Interviewer: The target is an EthD domain-containing protein from Halomonas, possibly just one domain of it, with this sequence: MIDILVMYPNRDGMTFDEGYYLNHHIPLAMRLLDDYGLKFIRVAKGAEHDSPFYLVTYMGFETKEVFNKAIDEVGSEIFEDISKFTNVEPLIQVGEPVVNDRMP

The starting design is a 71-residue minibinder: LERLERLVREISDSVPRAQAKATVERLRDNPGDPEMGDLLRNSLDMLEENNPDNEALAVFAAAAREEIARQ

Folding the sequences together gives this model.
Amino acid sequence: MIDILVMYPNRDGMTFDEGYYLNHHIPLAMRLLDDYGLKFIRVAKGAEHDSPFYLVTYMGFETKEVFNKAIDEVGSEIFEDISKFTNVEPLIQVGEPVVNDRMP
Amino acid sequence: LERLERLVREISDSVPRAQAKATVERLRDNPGDPEMGDLLRNSLDMLEENNPDNEALAVFAAAAREEIARQ
């Protein structure tokens, strides 16, 4: 299992079109990633007014190899869509889970 | 844009490589667009901030900034 965090930082002058993100970008990403072993996706907005990130998307993939293949084949198409909804570049972390307690 | 594509392939980590590739494709699709140029300069700054020890990305980013300025 590989966990991916896509984090959109709060910055002065940032814009974020939440409607496009939820109704167009996420469905695009799910459609492109579905054949590459996407296990889950969760989108969470920052819950505090001074949260360091406006929004974080969590994804799980079956293996690092499957994730790398997905990013090599469709990653740039997903990343090109970002300018349609925001003017910030996300911070992305590829993580190996070390605790898997009480996950859905 | 051929040089930028070669520099993308030198980036060994898959995520920053795909982000760099997206930058090249935006430049190809939006030649001479000053709004896209400003957006891409900001994106390159953030990519380097997010990957501070990635020398191949830094080389790519410098070359991409030169291409944006040329356009």

How does it sit?

Designer: On its second and third helices. From helix 2, V15 rests against the target's F67 and I92, while A18, Q19 and A22 gather around target F79, and R17 forms a salt bridge with target D72. Helix 3 follows the target's stretch from N87 to L91, and its E49 pairs with target R11. Every structure and binding verdict here is computed, not measured.

Interviewer: With that design as the baseline, how does V15Y affect the thermodynamic favourability of binding?

Designer: It is predicted to go down, and no reliable pose emerges. The space beside target F67 and I92 probably suits a compact valine better than a bulky phenol ring.

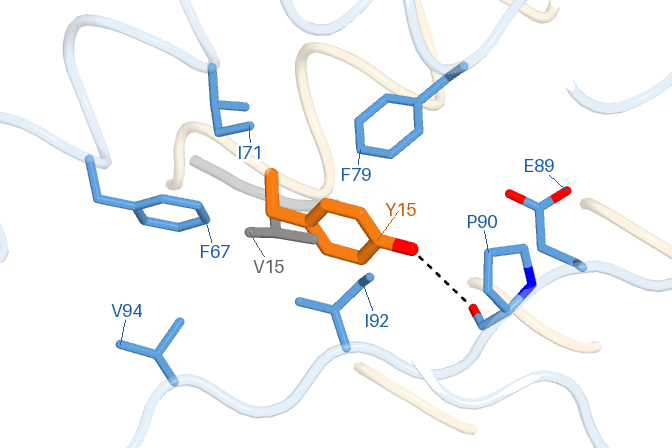
V15Y near target F67, F79 and I92, with the old side chain gray, the new one orange and target residues blue. These views use one predicted model apiece and draw its polar contacts as dashes; only those that persist from model to model count as bonds in the text.

Interviewer: Does the candidate with S14G and E25D hold on more tightly?

Designer: Seemingly not; its modelled grip stays similar. Glycine gives up serine's hydrogen bond to target N68 and only grazes target I71. Aspartate, like the glutamate before it, puts a negative charge against target E80. The baseline stays.

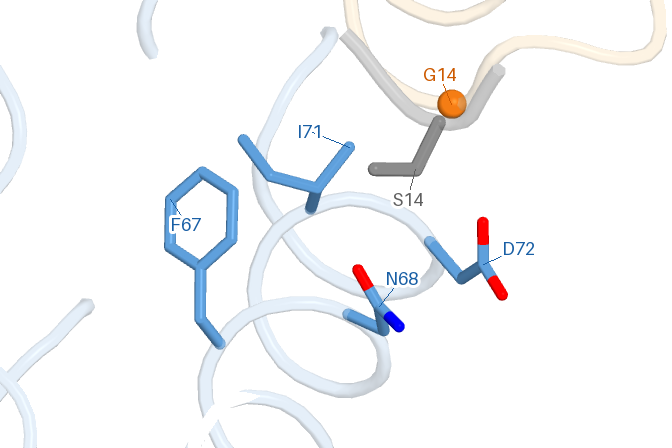
S14G beside target F67, N68, I71 and D72.

Interviewer: How's binding affected by A22W?

Designer: Negatively, in the prediction, which cannot place the binder with confidence. Alanine lies close against target S76 and F79, presumably leaving no room for an indole.

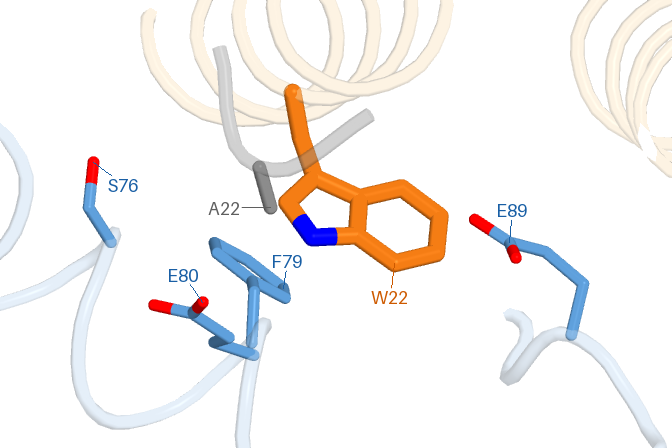
A22W with target S76, F79 and E80.

Interviewer: True or false: with Q19W and A22Y, the binder no longer binds as well as the baseline.

Designer: True, it is predicted to bind less well, with no dependable pose. Both original residues touch target F79, and Q19 also hydrogen-bonds to target E89. Crowding is plausible, though I can't assign it to either ring.

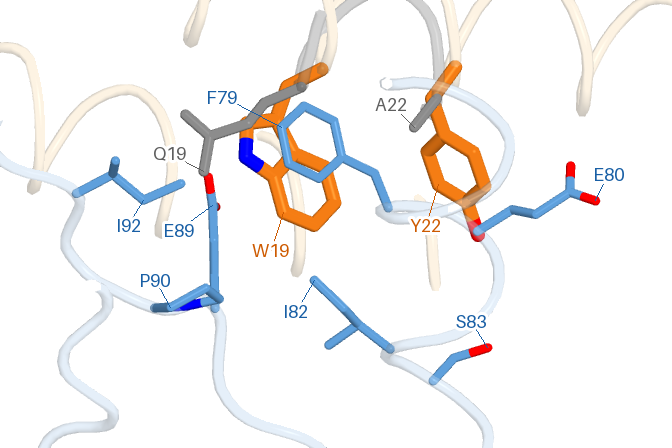
Q19W and A22Y near target F79, E80 and E89.

Interviewer: What do A18Y and E25H do to the favourability of binding?

Designer: The computed favourability drops, and the pose is uncertain. A18 is another small residue against target F79, so tyrosine may push the helix away. Histidine removes a negative charge near target E80, but its own effect is hidden.

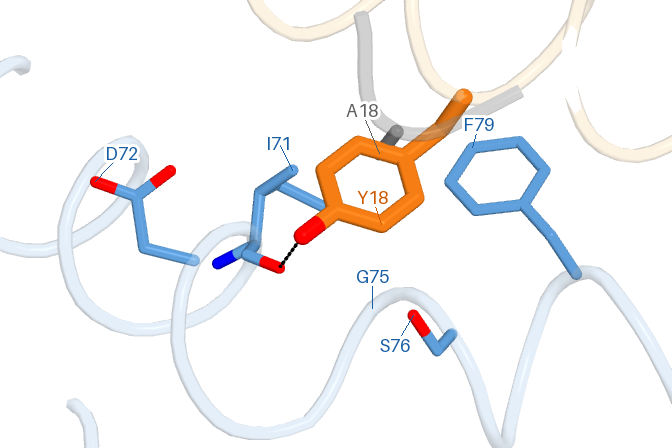
A18Y among target I71, G75, S76 and F79.

Interviewer: Does the R26Q candidate grip more tightly?

Designer: Seemingly yes, by prediction. Arginine only skims target E80, S83 and E89. Glutamine settles against E80 and hydrogen-bonds to its backbone and to S83. A shorter, neutral amide apparently fits those partners better. This becomes the baseline.

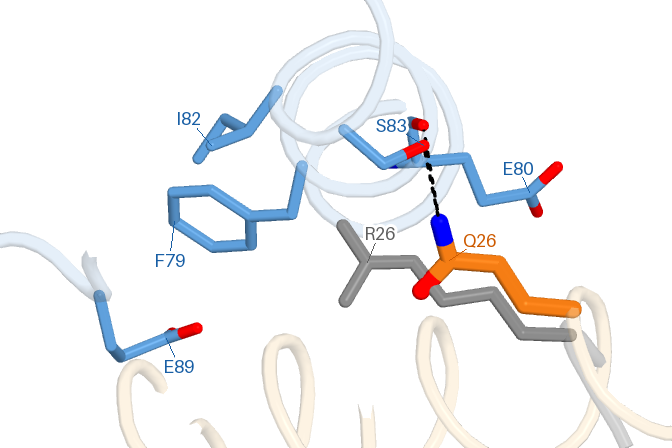
R26Q near target E80, S83 and E89.

Interviewer: How's binding affected by E25K with E49Q?

Designer: Negatively, as modelled. K25 turns the repulsion with target E80 into a salt bridge, but Q49 loses the one with target R11. Nearby, the binder's N42 loses its hydrogen bond to the target's N87 backbone, and M46 slips off target P9 and V88. The cost seems to lie along helix 3.

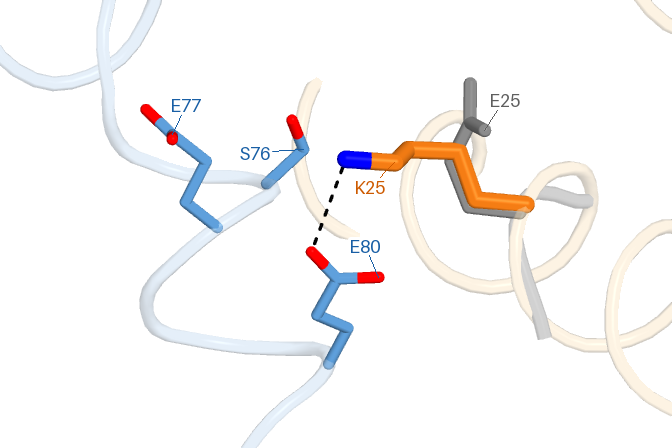
E25K beside target S76, E77 and E80.

Interviewer: True or false: E25K, E35K and E49R together leave binding below the baseline.

Designer: True, predicted binding is weaker. K25 again pairs with target E80, and position 35 has no steady contact either way. R49 brings a positive charge where target R11 had an acidic partner; that bridge goes, and the binder's N42 and M46 again lose contacts. Both candidates suggest keeping E49, though neither tests it alone.

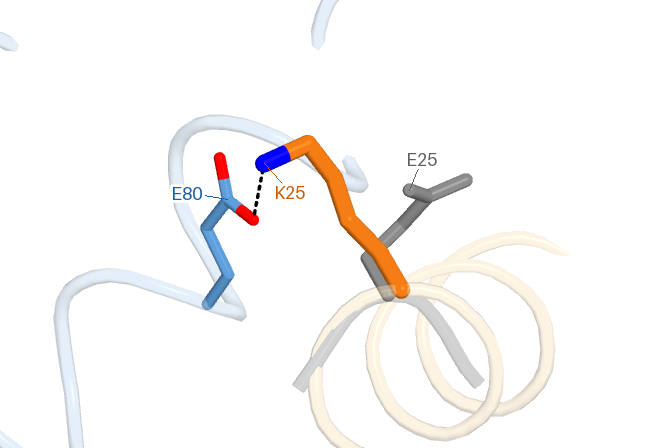
E25K and target E80.

Interviewer: How does favourability respond to M46Q and N50Y?

Designer: It goes up in the prediction. Q46 gives up methionine's contact with target P9 and V88, but stays against R11 and E89 and hydrogen-bonds to the E89 backbone. N50 touches just target L91, whereas Y50 spreads across E89, P90 and L91 and also bonds to that backbone. This stretch seems to welcome side chains that both cover it and hydrogen-bond. Both changes carry forward, sharing the credit.

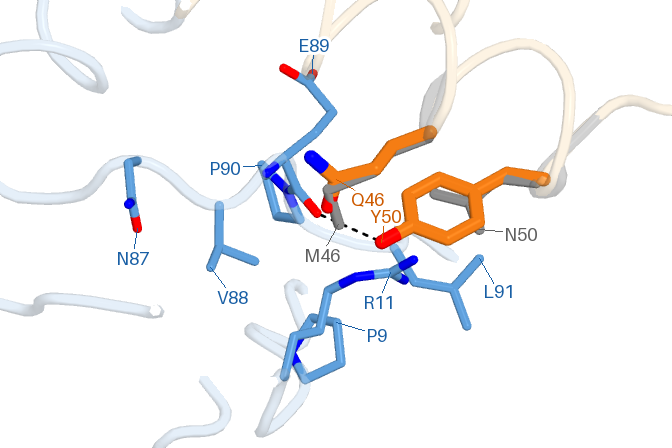
M46Q and N50Y with target R11, E89, P90 and L91.

Interviewer: Does the candidate with T23L and S43F hold on more tightly?

Designer: Seemingly yes; its computed grip is firmer. Serine's hydrogen bond to target E89 gives way to a ring lying across target I82, S83, N87, V88 and E89, although the binder's Q26 loses its bond to the E80 backbone. Position 23 makes no steady contact before or after, so the surface buried by phenylalanine is the likelier explanation. Both join the baseline.

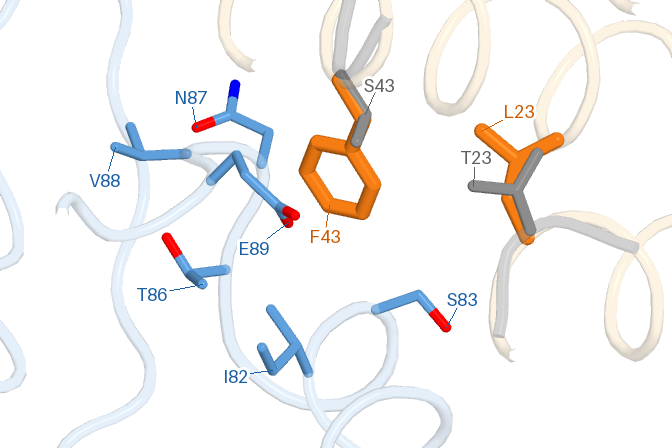
S43F and T23L, with target I82, S83, N87, V88 and E89.

Interviewer: How's binding affected by G37A, N42Q and N51Y?

Designer: Positively, in the model, so all three stay. Their own contacts hardly explain it: A37 has no steady partner, Q42 trades a backbone hydrogen bond for a glancing touch on target N87, and Y51 just brushes target I92. Elsewhere, the binder's Q46 gains the N87 backbone and V88, while Q19 loses its bond to target E89. Alanine may also steady the helix better than glycine.

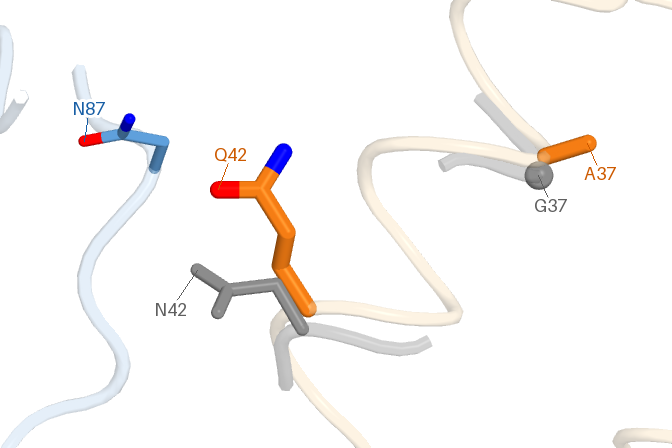
N42Q and G37A, with target N87.

Interviewer: True or false: with E35K alone, binding falls below the baseline.

Designer: False; it is predicted to bind about as well. Neither side chain steadily touches the target, so the charge reversal probably goes unfelt. We keep E35.

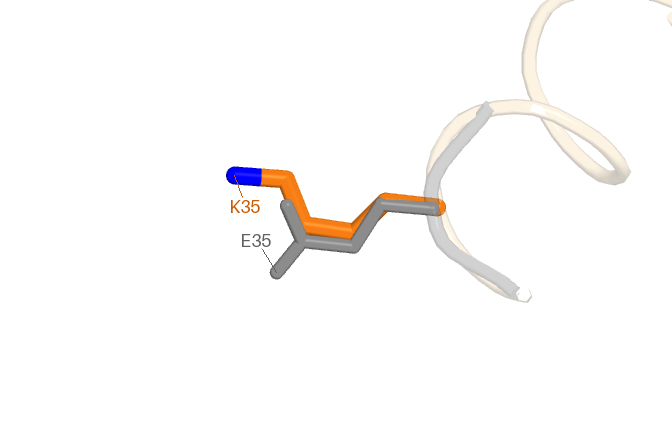
E35K, with no target residue close enough to draw.

Interviewer: How is the favourability of binding affected by V15I and Q19N?

Designer: Its predicted value falls sharply, and no trustworthy pose remains. The changes look mild: one extra carbon against target F67 and I92, one fewer against target F79. I infer a very exact fit here, though either change could be responsible.

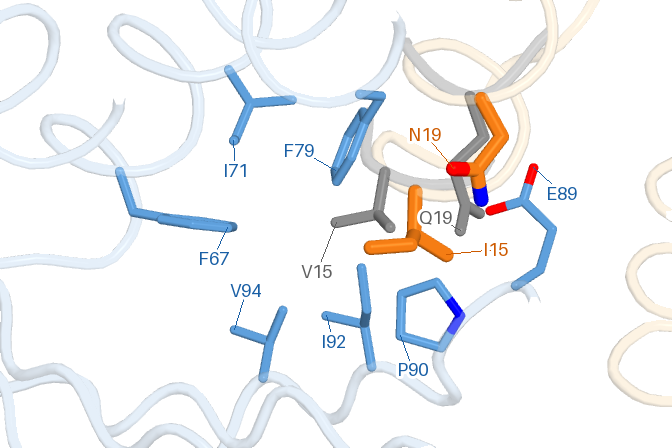
V15I and Q19N, laid onto the earlier design's pose, near target F67, F79 and I92.

Interviewer: Does the candidate with S12G, E35K and M36H grip more tightly?

Designer: Seemingly not; its modelled grip loosens. Positions 12 and 35 make no steady contact, and H36 loses methionine's faint touch on target S83, while the binder's Q19 regains its bond to target E89. That explains little. As E35K alone is neutral, I suspect the histidine or a floppier loop at G12.

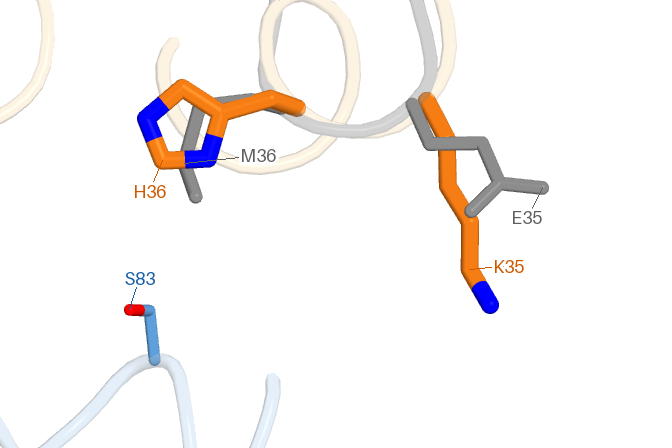
M36H and E35K, with target S83.

Interviewer: How's binding affected by E25K with E35K?

Designer: It isn't, really, according to the prediction. K25 stays against target E80 and swaps repulsion for a salt bridge, while K35 remains out of contact. The baseline holds.

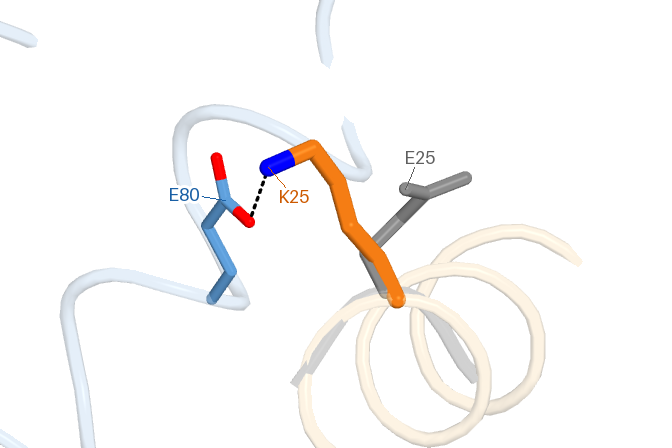
E25K next to target E80.

Interviewer: True or false: with F43Q, the binder no longer matches the baseline.

Designer: True, it is expected to bind less well. Phenylalanine covers target S83, N87, V88 and E89; glutamine scarcely reaches E89. The binder's Q46 also loses its hold on N87 and V88. Hydrogen bonds gained from Q19 to target E89 and from Y50 to target R11 don't compensate. This single change supports keeping the ring.

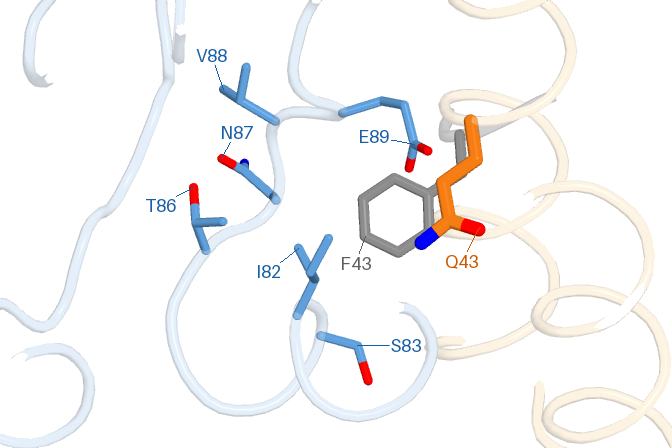
F43Q with target S83, N87, V88 and E89.

Interviewer: What does E25K by itself do to favourability?

Designer: It is essentially unaffected in the model, so E25 stays. Lysine bridges to target E80, though without glutamate's close packing, and the binder's Q26 recovers its bond to the E80 backbone. Perhaps water screens these charges enough that pairing them earns little. This also points away from E25K as the cause of the earlier losses.

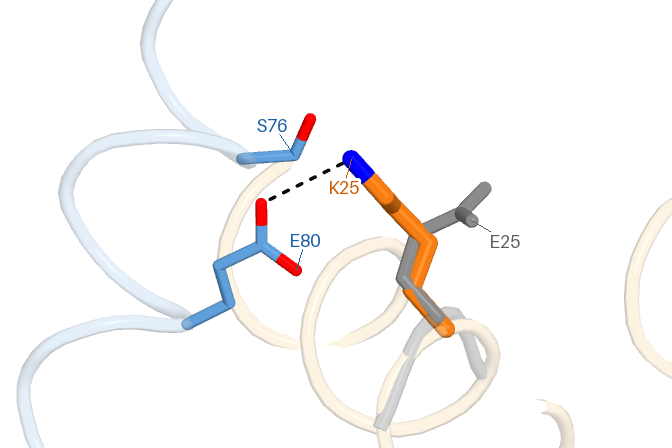
E25K near target S76 and E80.

Interviewer: Does the candidate with S14N and Q26N hold on more tightly?

Designer: Seemingly yes, the predicted hold improves. N14 keeps the hydrogen bond to target N68 and adds contact with I71. N26 packs less against target E80, but bonds to its backbone while keeping S83. The binder's A18 now meets target I71, M36 rests on S83, and Q42 bonds to N87. The helices may be seating more closely, though neither change earns sole credit. Both are kept.

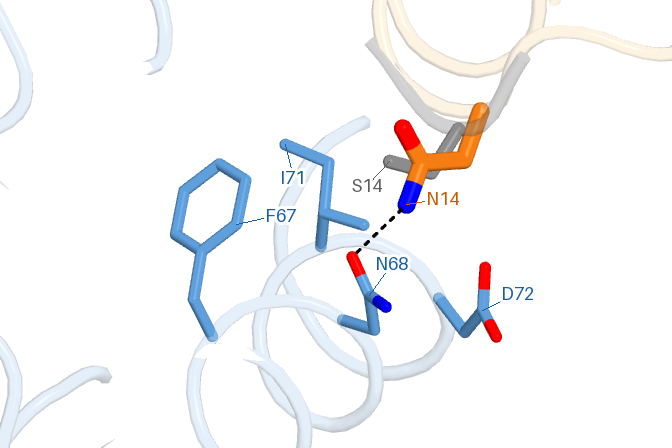
S14N with target F67, N68, I71 and D72.

Interviewer: Which design comes out best overall?

Designer: That one. It has a confidently modelled interface and is predicted to bind far better than the start. It carries S14N, T23L, R26N, G37A, N42Q, S43F, M46Q, N50Y and N51Y, giving this sequence: LERLERLVREISDNVPRAQAKALVENLRDNPGDPEMADLLRQFLDQLEEYYPDNEALAVFAAAAREEIARQ

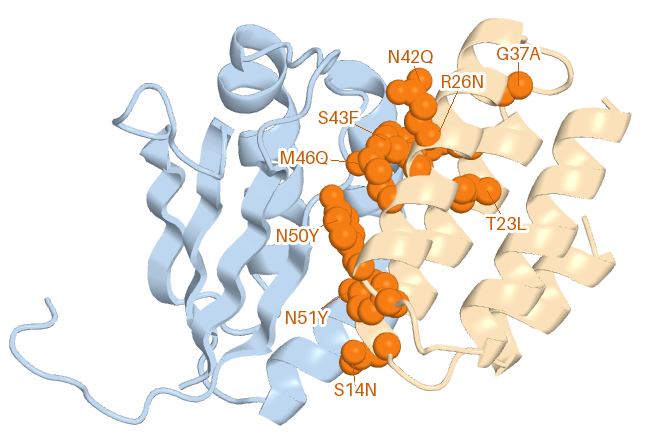
The final complex, with the target pale blue, the binder pale orange and side chains that differ from the start as orange spheres.

Interviewer: So what does this target want from a binder?

Designer: On helix 2, the predictions favor a close fit around target F67, F79 and I92: valine at 15, alanines at 18 and 22, and glutamine at 19. Short amides at 14 and 26 suit target N68, S83 and the E80 backbone. On helix 3, they favor phenylalanine at 43 and tyrosine at 50 covering the target's N87 to L91 stretch, glutamine at 46 bonding to its backbone, and glutamate at 49 facing target R11. Several of those preferences rest on combined changes.

The predictions argue against aromatic bulk on the helix 2 face around F79, against even modest resizing of 15 and 19 together, and against giving up the ring at 43 or, probably, the acid at 49. Reversing the charge at 25 or 35 brings no predicted gain, so fit and well-placed hydrogen bonds look more useful here than an extra salt bridge.